User: What is the target, and where does the binder sit on it?

Model: The target is the tyrosine-protein kinase PtkA from Mycobacteriales. The site combines an acidic helix near its C-terminus with neighbouring strands and loops. The binder is a 122-residue nanobody. All structures and binding outcomes here are computed predictions, not experimental measurements.

User: The target sequence is: MTDTLVIFDLDGTLTDSAEGIVASFRHALDAVGAPVPDGDLVSMIVGPPMPHTLSRLGLGDRVDEAIAAYRADYTTRGWAMNRVFDGIPELLDDLRTAGVRLAVATSKAEPTAQRILEHFELHEHFEVIAGASPDGTRARKADVVARALELLGDVPERVLMIGDRAHDVEGAAEHGIDTVVVGWGYGREDFAGPDAARPAAHVATVDDLREVLGV

The starting nanobody is: QVQLQESGGGLVQAGDSLRLSCTTSGSTYRIKEVGWFRQAPGEEREFGASITKSGIEIYADSVKGRFTISRDNAKNTVYLQMNSLKAEDTAVYYCAADVERRLFNPRNFEYWGQGTQVTVSS

In silico complex, binder last:
């Protein structure tokens, strides 16, 4: 058996969730009468905590209303506009069969992350599913990783993060944890430029990830 | 069954570049990954970089952005290009091969070269 923990991000890594997040984001802005920003919404909004994203849009006194509207729509409609990336269920099965311990660390609200994983019947692979707190006090990826490690208790010597965004690399690095970045998610632009976060590896496909993970 | 031979080490000045080579022989079809490790005097051997059979490059924090690993399959050779060398890069550099294919972990490499000395003077 290996003494290894692999921590997965959810959005853009396990699940292709951008459609639902964008839909509920647009709903929230419409509910408060605010224009939708120009540009690439997916890269702007998918990954970071949604309350943080909405707080940066200059909504003034309406920001709490926008957050509430987002959550109401996402927890009833947007959460289900979602799918598992091809090859993920088989990868998780093979990792478990190889004796690798698995956890989730996501900027998504923890109860919603749990529901999504149960819906797709993936939750049983993971010893720990850690997410952002609903009250916003645990929102940074580093804090969510800390929660995952706390809930696990007995942390293995080898720990690896799998994610798609720079925040995954940065959050894991605060704990001395290397990240493998996946190319099928939403963070394509995060890693350009001389100042970009540098992961341990980039993989383009689930098969490439398998090769790095040795399954 | 698998043999590895490092070459390209030597004495260089801080700021210089140096390219190490690792030539593999024997049962090379079994190799899943080739890695470079280094050991400074009095320290434990540390992982630097590796490349998988399909060409995926893996880097330790200490070398990211300065070192590049690559491979020439026709020559059964893996290269480590080391740029902007610093005195702390002084070490014996070892090439190693993993044939069992385990999770990303320096302890999984089964076959080792003899090492090549890299000395960076200030």
């Amino acid at each position: 058996m290996t003494d290894t923990l692999v921590i997965f991000d959810l959005d853009g890594t396990l699940t292709d969730s951008a459609e639902g997040i964008v839909a509920s984001f647009r709903h929230a802005l419409d509910a408060v009468g605010a224009p939708v920003p120009d540009g690439d919404l997916v890269s702007m909004i998918v990954g970071p905590p949604m309350p943080h994203t909405l707080s940066r849009l200059g909504l003034g006194d309406r920001v709490d209303e926008a957050i509430a509207a987002y959550r109401a729509d996402y927890t009833t409609r947007g959460w289900a506009m979602n799918r598992v990336f091809d090859g993920i269920p088989e990868l998780l099965d093979d990792l478990r069969t190889a004796g690798v311990r698995l956890a989730v660390a996501t900027s998504k609200a923890e109860p919603t992350a749990q529901r999504i994983l149960e819906h797709f019947e993936l939750h049983e692979h993971f010893e720990v599913i850690a997410g952002a707190s609903p009250d916003g006090t645990r929102a940074r990826k580093a804090d969510v990783v800390a929660r995952a490690l706390e809930l696990l208790g007995d942390v293995p010597e080898r720990v690896l993060m799998i994610g798609d965004r720079a925040h995954d690399v940065e959050g894991a690095a605060e704990h001395g944890i290397d990240t493998v970045v996946v190319g099928w998610g939403y963070g394509r632009e995060d890693f350009a430029g001389p100042d970009a976060a540098r992961p341990a590896a980039h993989v383009a496909t689930v098969d490439d990830l398998r090769e790095v993970l040795g399954v | 069954q698998v043999q590895l031979q490092e070459s390209g080490g030597g004495l260089v000045q801080a700021g210089d570049s140096l390219r190490l080579s690792c030539t593999t022989s024997g049962s090379t079809y079994r190799i899943k990954e080739v890695g470079w490790f280094r050991q400074a005097p009095g320290e434990e051997r540390e992982f630097g970089a590796s490349i998988t059979k399909s060409g995926i490059e893996i880097y330790a924090d200490s070398v990211k952005g300065r070192f590049t690993i690559s491979r020439d399959n026709a020559k059964n050779t893996v290269y480590l290009q080391m740029n902007s060398l610093k005195a702390e890069d002084t070490a014996v550099y070892y090439c190693a091969a993993d044939v069992e294919r385990r999770l990303f972990n320096p302890r999984n490499f089964e076959y080792w070269g003899q090492g090549t000395q890299v000395t960076v003077s200030s």

Numbering each chain sequentially, without an antibody scheme, what touches what?

Model: In the binder's CDR2, T52, K53 and S54 hydrogen-bond to target E211, while I56 and I58 rest against target V212. In CDR3, R101, L103, F104 and N105 all touch the target, and R107 forms a salt bridge with target E157. This design is the first baseline, meaning the best so far, on which each round builds.

User: Is the S54P/F104A variant a stronger binder than the baseline, or a weaker one?

Model: A far weaker one, by prediction. Binder S54 hydrogen-bonds to target E211 through both backbone and side chain, and binder F104 lies against target L160. The variant has no reliable placement on the target. Proline lacks a backbone NH and alanine removes the aromatic ring, so either substitution could be responsible.

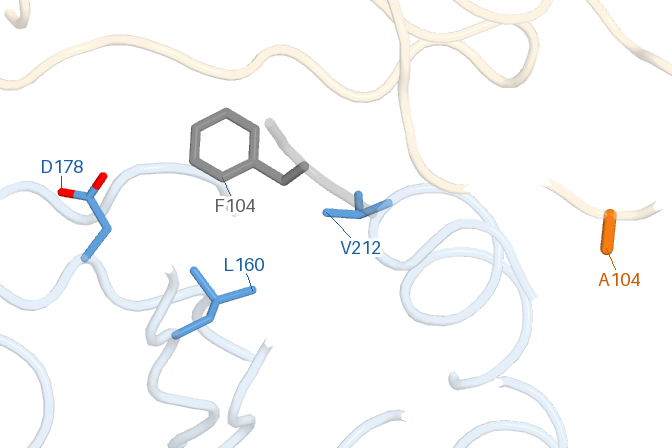
F104A overlaid on the earlier pose, with the old side chain gray, the new one orange, and target L160, D178 and V212 blue. Each close-up shows one of several predicted models, with close polar atoms joined by dashes; some don't hold up in repeat predictions, and the text doesn't count them.

User: Would N105D outcompete the baseline for the target?

Model: No, it is predicted to lose by a wide margin. Binder N105 leans on target R158, so an aspartate might seem a natural partner, yet no convincing complex emerges. The contacts do not explain this loss.

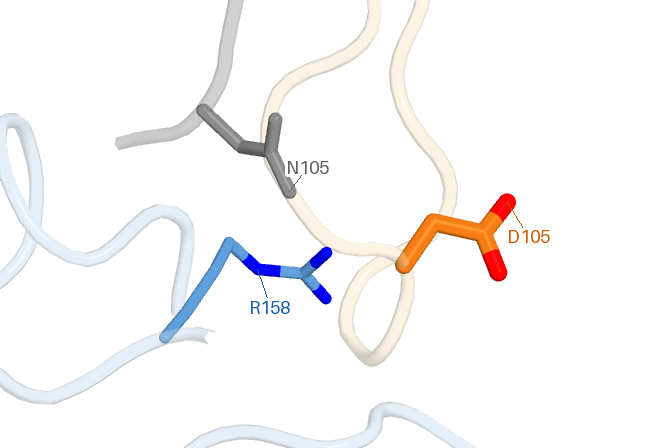
N105D overlaid on the earlier pose, beside target R158.

User: How does L103F/N108E alter the way the binder recognises the target?

Model: Predicted recognition worsens sharply. Binder L103 nestles against target T4, V100 and L213, whereas binder N108 has no lasting contact. The variant's position is uncertain, and the effect of the larger ring cannot be separated from that of the added negative charge.

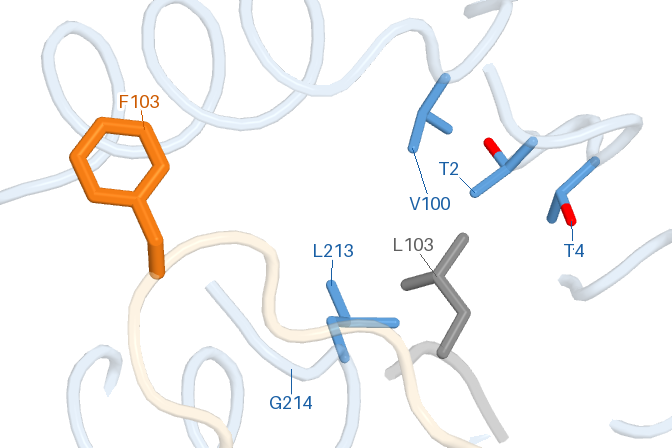
L103F overlaid on the earlier pose, near target T4, V100 and L213.

User: How does L103Y fare against the baseline?

Model: It fares far worse in the prediction, with no dependable binding arrangement. Tyrosine may be too bulky or too polar for the patch that leucine occupies at target T4, V100 and L213.

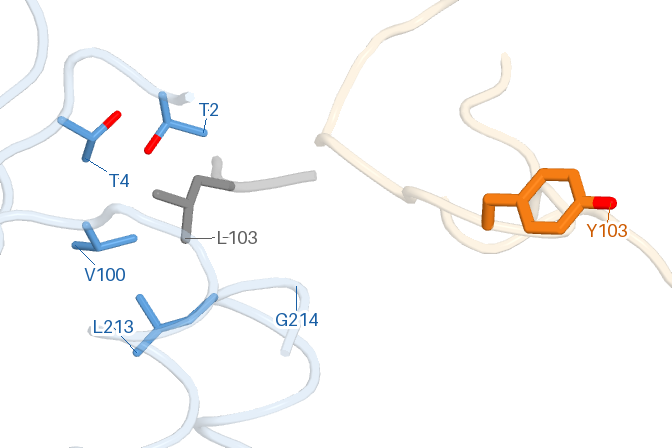
L103Y superimposed on the earlier pose, with target T4, V100 and L213.

User: Would L103D count as an affinity-maturing substitution?

Model: No, it severely erodes predicted affinity, and the binder no longer docks clearly. Aspartate is close to leucine in size, so the likely cost is pressing a charge against a largely nonpolar surface.

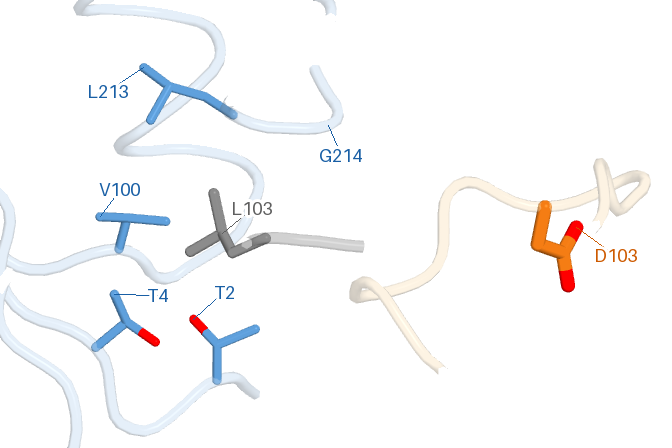
L103D laid onto the earlier pose, near target T4, V100 and L213.

User: Is it correct to say that T52H outperforms the baseline?

Model: No, it is predicted to underperform badly. Binder T52 both touches and hydrogen-bonds to target E211, while the histidine variant cannot be placed with confidence. A ring probably cannot reproduce the close fit of threonine.

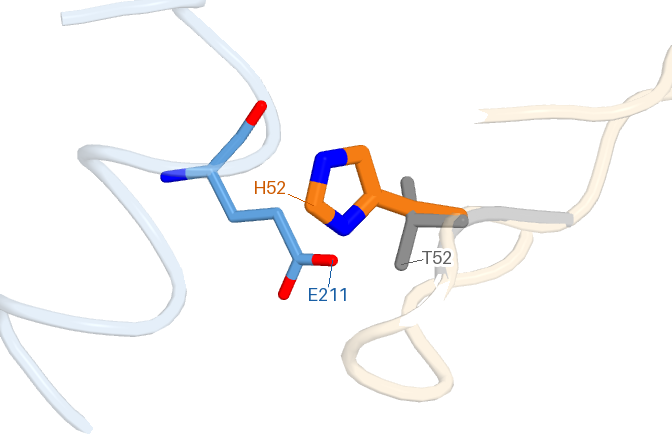
T52H overlaid on the earlier pose, beside target E211.

User: Does I56V/L103Q make a stronger binder or a weaker one?

Model: A much weaker one is predicted, so the starting design remains the baseline. Binder I56 touches target V203, D208, E211 and V212, and valine shortens that side chain. Glutamine meanwhile puts a polar amide where binder L103 meets a hydrophobic patch. No trustworthy pose results, and either change could contribute.

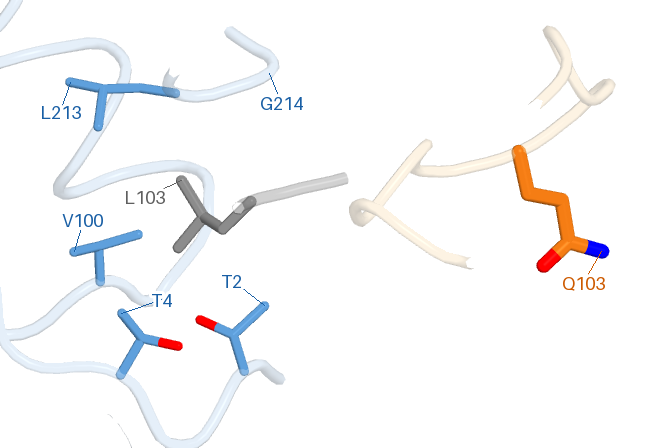
L103Q overlaid on the earlier pose, with target T4, V100 and L213.

User: Would S54R outcompete the baseline?

Model: Yes, the prediction suggests it would. Binder R54 gives up serine's side-chain hydrogen bond to target E211 but keeps the backbone one, lies along target D207 and E211, and forms a salt bridge with target D208. A long, positive side chain appears to suit this acidic helix, even though binder I56 loses its contact with target E211. S54R is carried forward into the baseline.

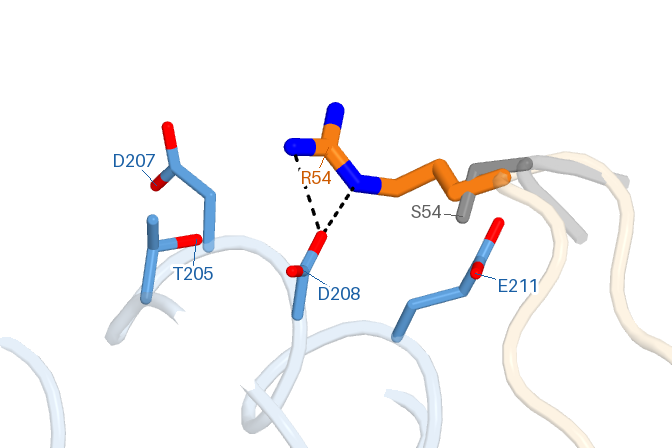
S54R with target T205, D207, D208 and E211.

User: What does I58F do to recognition?

Model: Modelled recognition becomes far worse. In this baseline, binder I58 only grazes target A200, A201 and V212, whereas phenylalanine presses against A201 and V212. Those contacts do not account for the loss, but they show that closer packing need not make a better design.

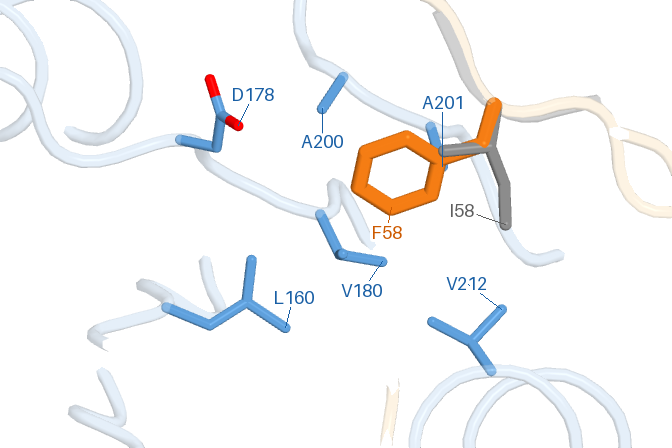
I58F among target residues including A200, A201 and V212.

User: How does I56L fare by comparison with the baseline?

Model: It is predicted to fare much worse. Binder I56 sits against target D208 and V212, and with leucine the binding mode becomes uncertain. The two side chains are isomers, which suggests that the position of the branch matters here, beyond hydrophobicity alone.

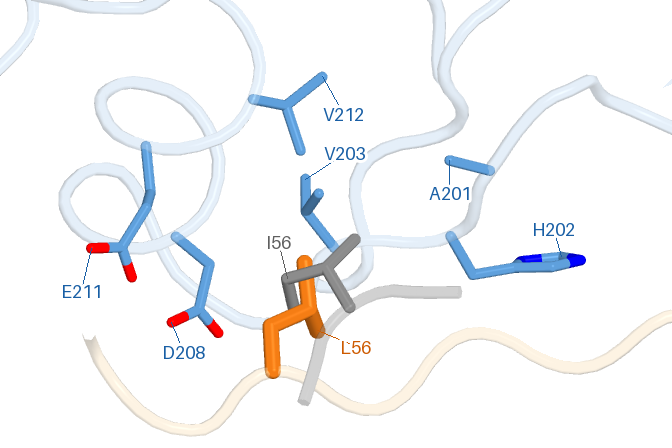
I56L with target V203, D208, E211 and V212.

User: Would T52S mature affinity?

Model: No, computed affinity falls steeply, and no well-defined complex remains. Serine retains a hydroxyl that could bond to target E211 but lacks threonine's methyl group. That methyl may supply packing or hold the hydroxyl in a useful orientation.

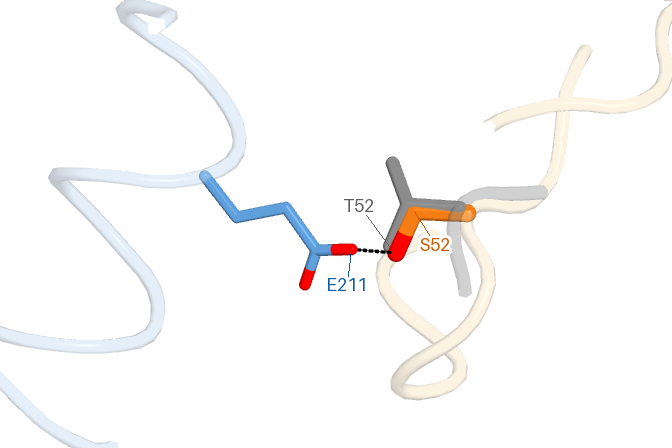
T52S beside target E211.

User: Is it fair to say that T52N outperforms the baseline?

Model: No, its predicted binding falls far short. Asparagine can donate hydrogen bonds, but the variant finds no reliable pose to replace threonine's hold on target E211. Taken with histidine and serine, this suggests that binder position 52 depends on threonine's shape as well as its polarity.

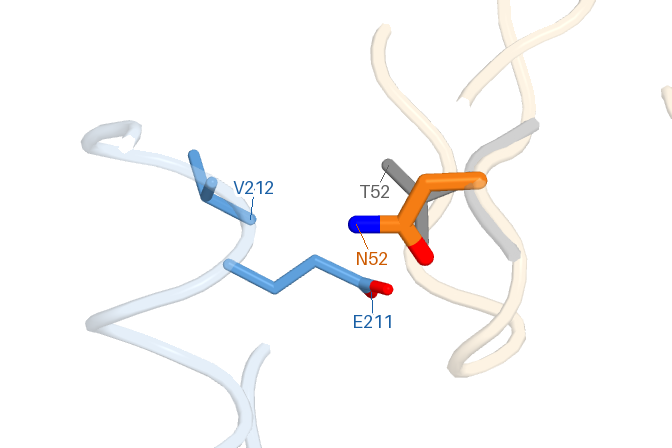
T52N overlaid on the earlier pose, near target E211 and V212.

User: Which describes Y59F better, a stronger binder or a weaker one?

Model: Neither; it is predicted to bind about equally. Binder Y59 makes a backbone-to-backbone hydrogen bond with target A200, and phenylalanine preserves it. The tyrosine hydroxyl takes no part in that bond, which probably explains the tolerance. The baseline keeps Y59.

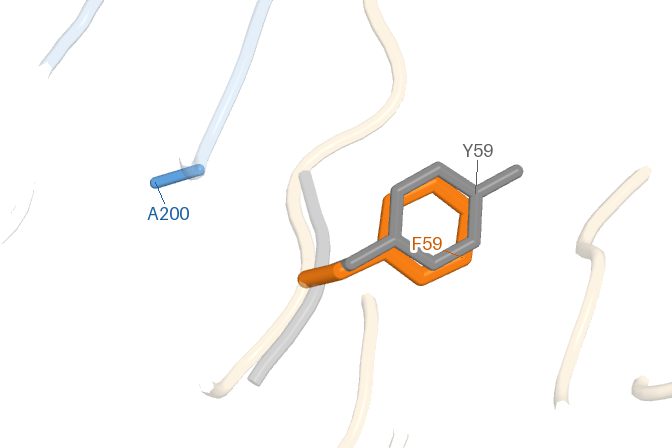
Y59F beside target A200.

User: Would R101G/L103S outcompete the baseline?

Model: No, it is expected to lose heavily. Binder R101 touches target G214, and binder L103 here contacts target M1, T4, V100 and L213. The variant has no clear docking position. Glycine may loosen CDR3 and serine removes hydrophobic surface, but their effects are not separated.

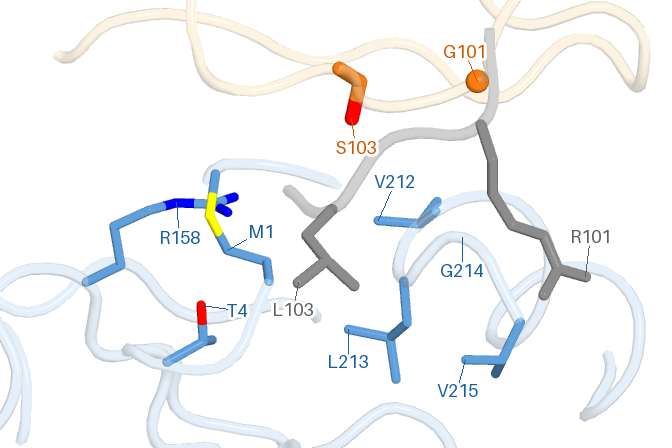
R101G/L103S overlaid on the earlier pose, with target M1, T4, L213 and G214.

User: How does I56L/F104Y change recognition?

Model: Recognition worsens greatly in the prediction. The baseline has binder I56 on target D208 and V212, and binder F104 on target L160, while the variant cannot be positioned reliably. I56L alone already causes a large loss, so this round says little about tyrosine at binder position 104.

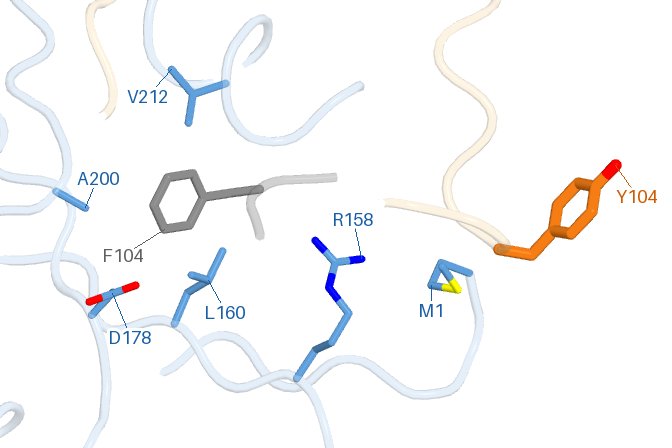
F104Y laid onto the earlier pose, near target R158, L160 and D178.

User: How does R101V/L103F fare against the baseline?

Model: It fares better in predicted binding, and both substitutions join S54R in the baseline. Binder V101 rests on target E211 and V212, where arginine touched target G214. Binder position 103 leaves target M1, T4, V100 and L213, and its new ring meets target L160, A200 and V212. Binder F104 now covers much of the vacated patch, while binder N105 loses contact with target R158.

CDR3 thus seems to settle differently, spreading its hydrophobic side chains across the site. L103F also appears in the unfavourable pair with N108E, so its value may depend on its companions, and neither substitution here can take the credit alone.

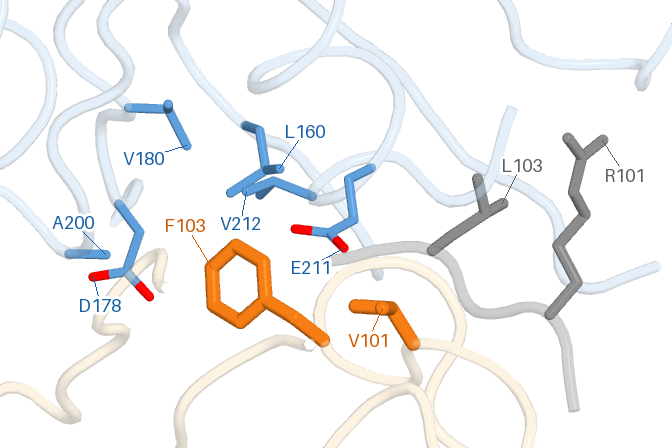
R101V/L103F with the old binder laid onto the new pose, near target L160, A200, E211 and V212.

User: Would F104L be considered affinity-maturing?

Model: Yes, it improves predicted affinity and enters the baseline. Binder F104 contacts target T4, V6, V100, L160 and L213, of which leucine retains T4, L160 and L213. Next door, binder F103 gains contact with target V180. The smaller side chain may let the neighbouring ring settle better while keeping its own patch covered.

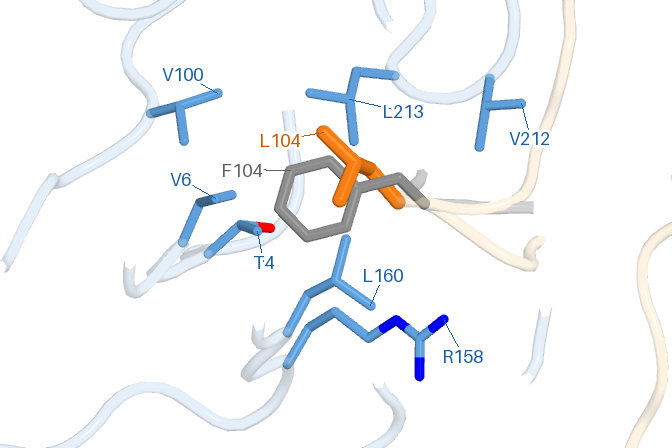
F104L with target T4, V6, V100, L160 and L213.

User: Is it correct that L104D outperforms the baseline?

Model: No, it is predicted to underperform by a large margin, so leucine stays. Binder L104 lies against target T4, L160 and L213, and the aspartate variant has no credible pose. Burying a carboxylate against those leucines probably costs hydration with little in return.

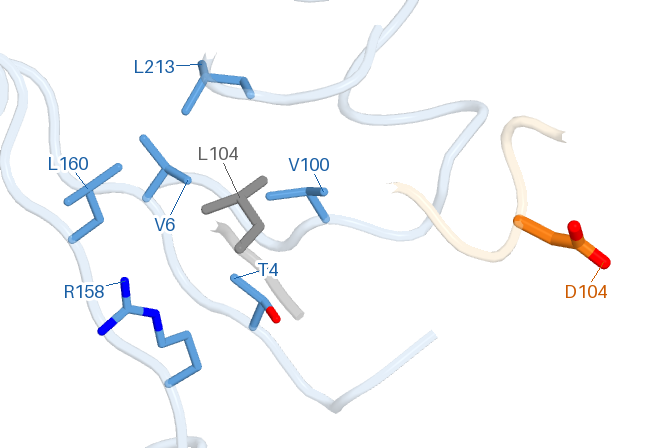
L104D overlaid on the earlier pose, near target T4, L160 and L213.

User: Which design is best overall?

Model: The one carrying S54R/R101V/L103F/F104L. It is predicted to bind far better than the start, with a confidently modelled interface.

Its sequence is: QVQLQESGGGLVQAGDSLRLSCTTSGSTYRIKEVGWFRQAPGEEREFGASITKRGIEIYADSVKGRFTISRDNAKNTVYLQMNSLKAEDTAVYYCAADVEVRFLNPRNFEYWGQGTQVTVSS

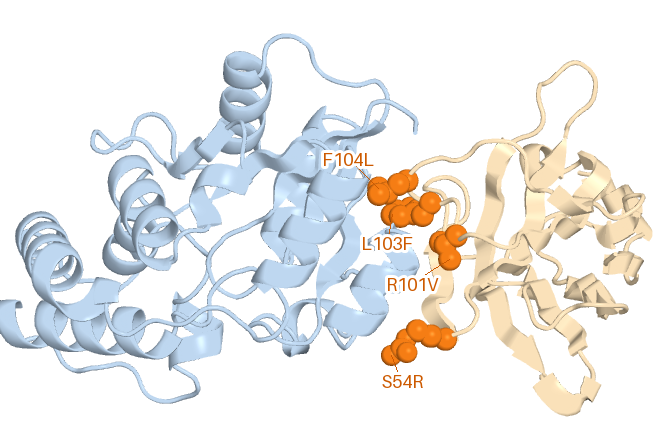
The whole final complex, with the target pale blue, the binder pale orange and the side chains of S54R/R101V/L103F/F104L as orange spheres.

User: What does this target want from a binder?

Model: The predictions favour a closely fitted CDR2 on the acidic helix. That means threonine at binder position 52 to hydrogen-bond with target E211, arginine at 54 to pair with target D208 while its backbone holds E211, and isoleucine at 56 against target D208 and V212. Binder position 59 bonds to target A200 through its backbone and accepts tyrosine or phenylalanine. Binder K64, in the framework, bonds to the backbone of target R198, though no round tests its importance.

In CDR3, they favour hydrophobic side chains chosen as a group: valine at 101 against target E211 and V212, phenylalanine at 103 across target L160, V180, A200 and V212, and leucine at 104 on target T4, L160 and L213.

In the backgrounds tried, they disfavour aspartate at binder positions 103, 104 and 105, tyrosine at 103, phenylalanine at 58, and histidine or asparagine at 52. Even T52S and I56L are predicted to be very costly, so side-chain shape at those positions appears worth preserving.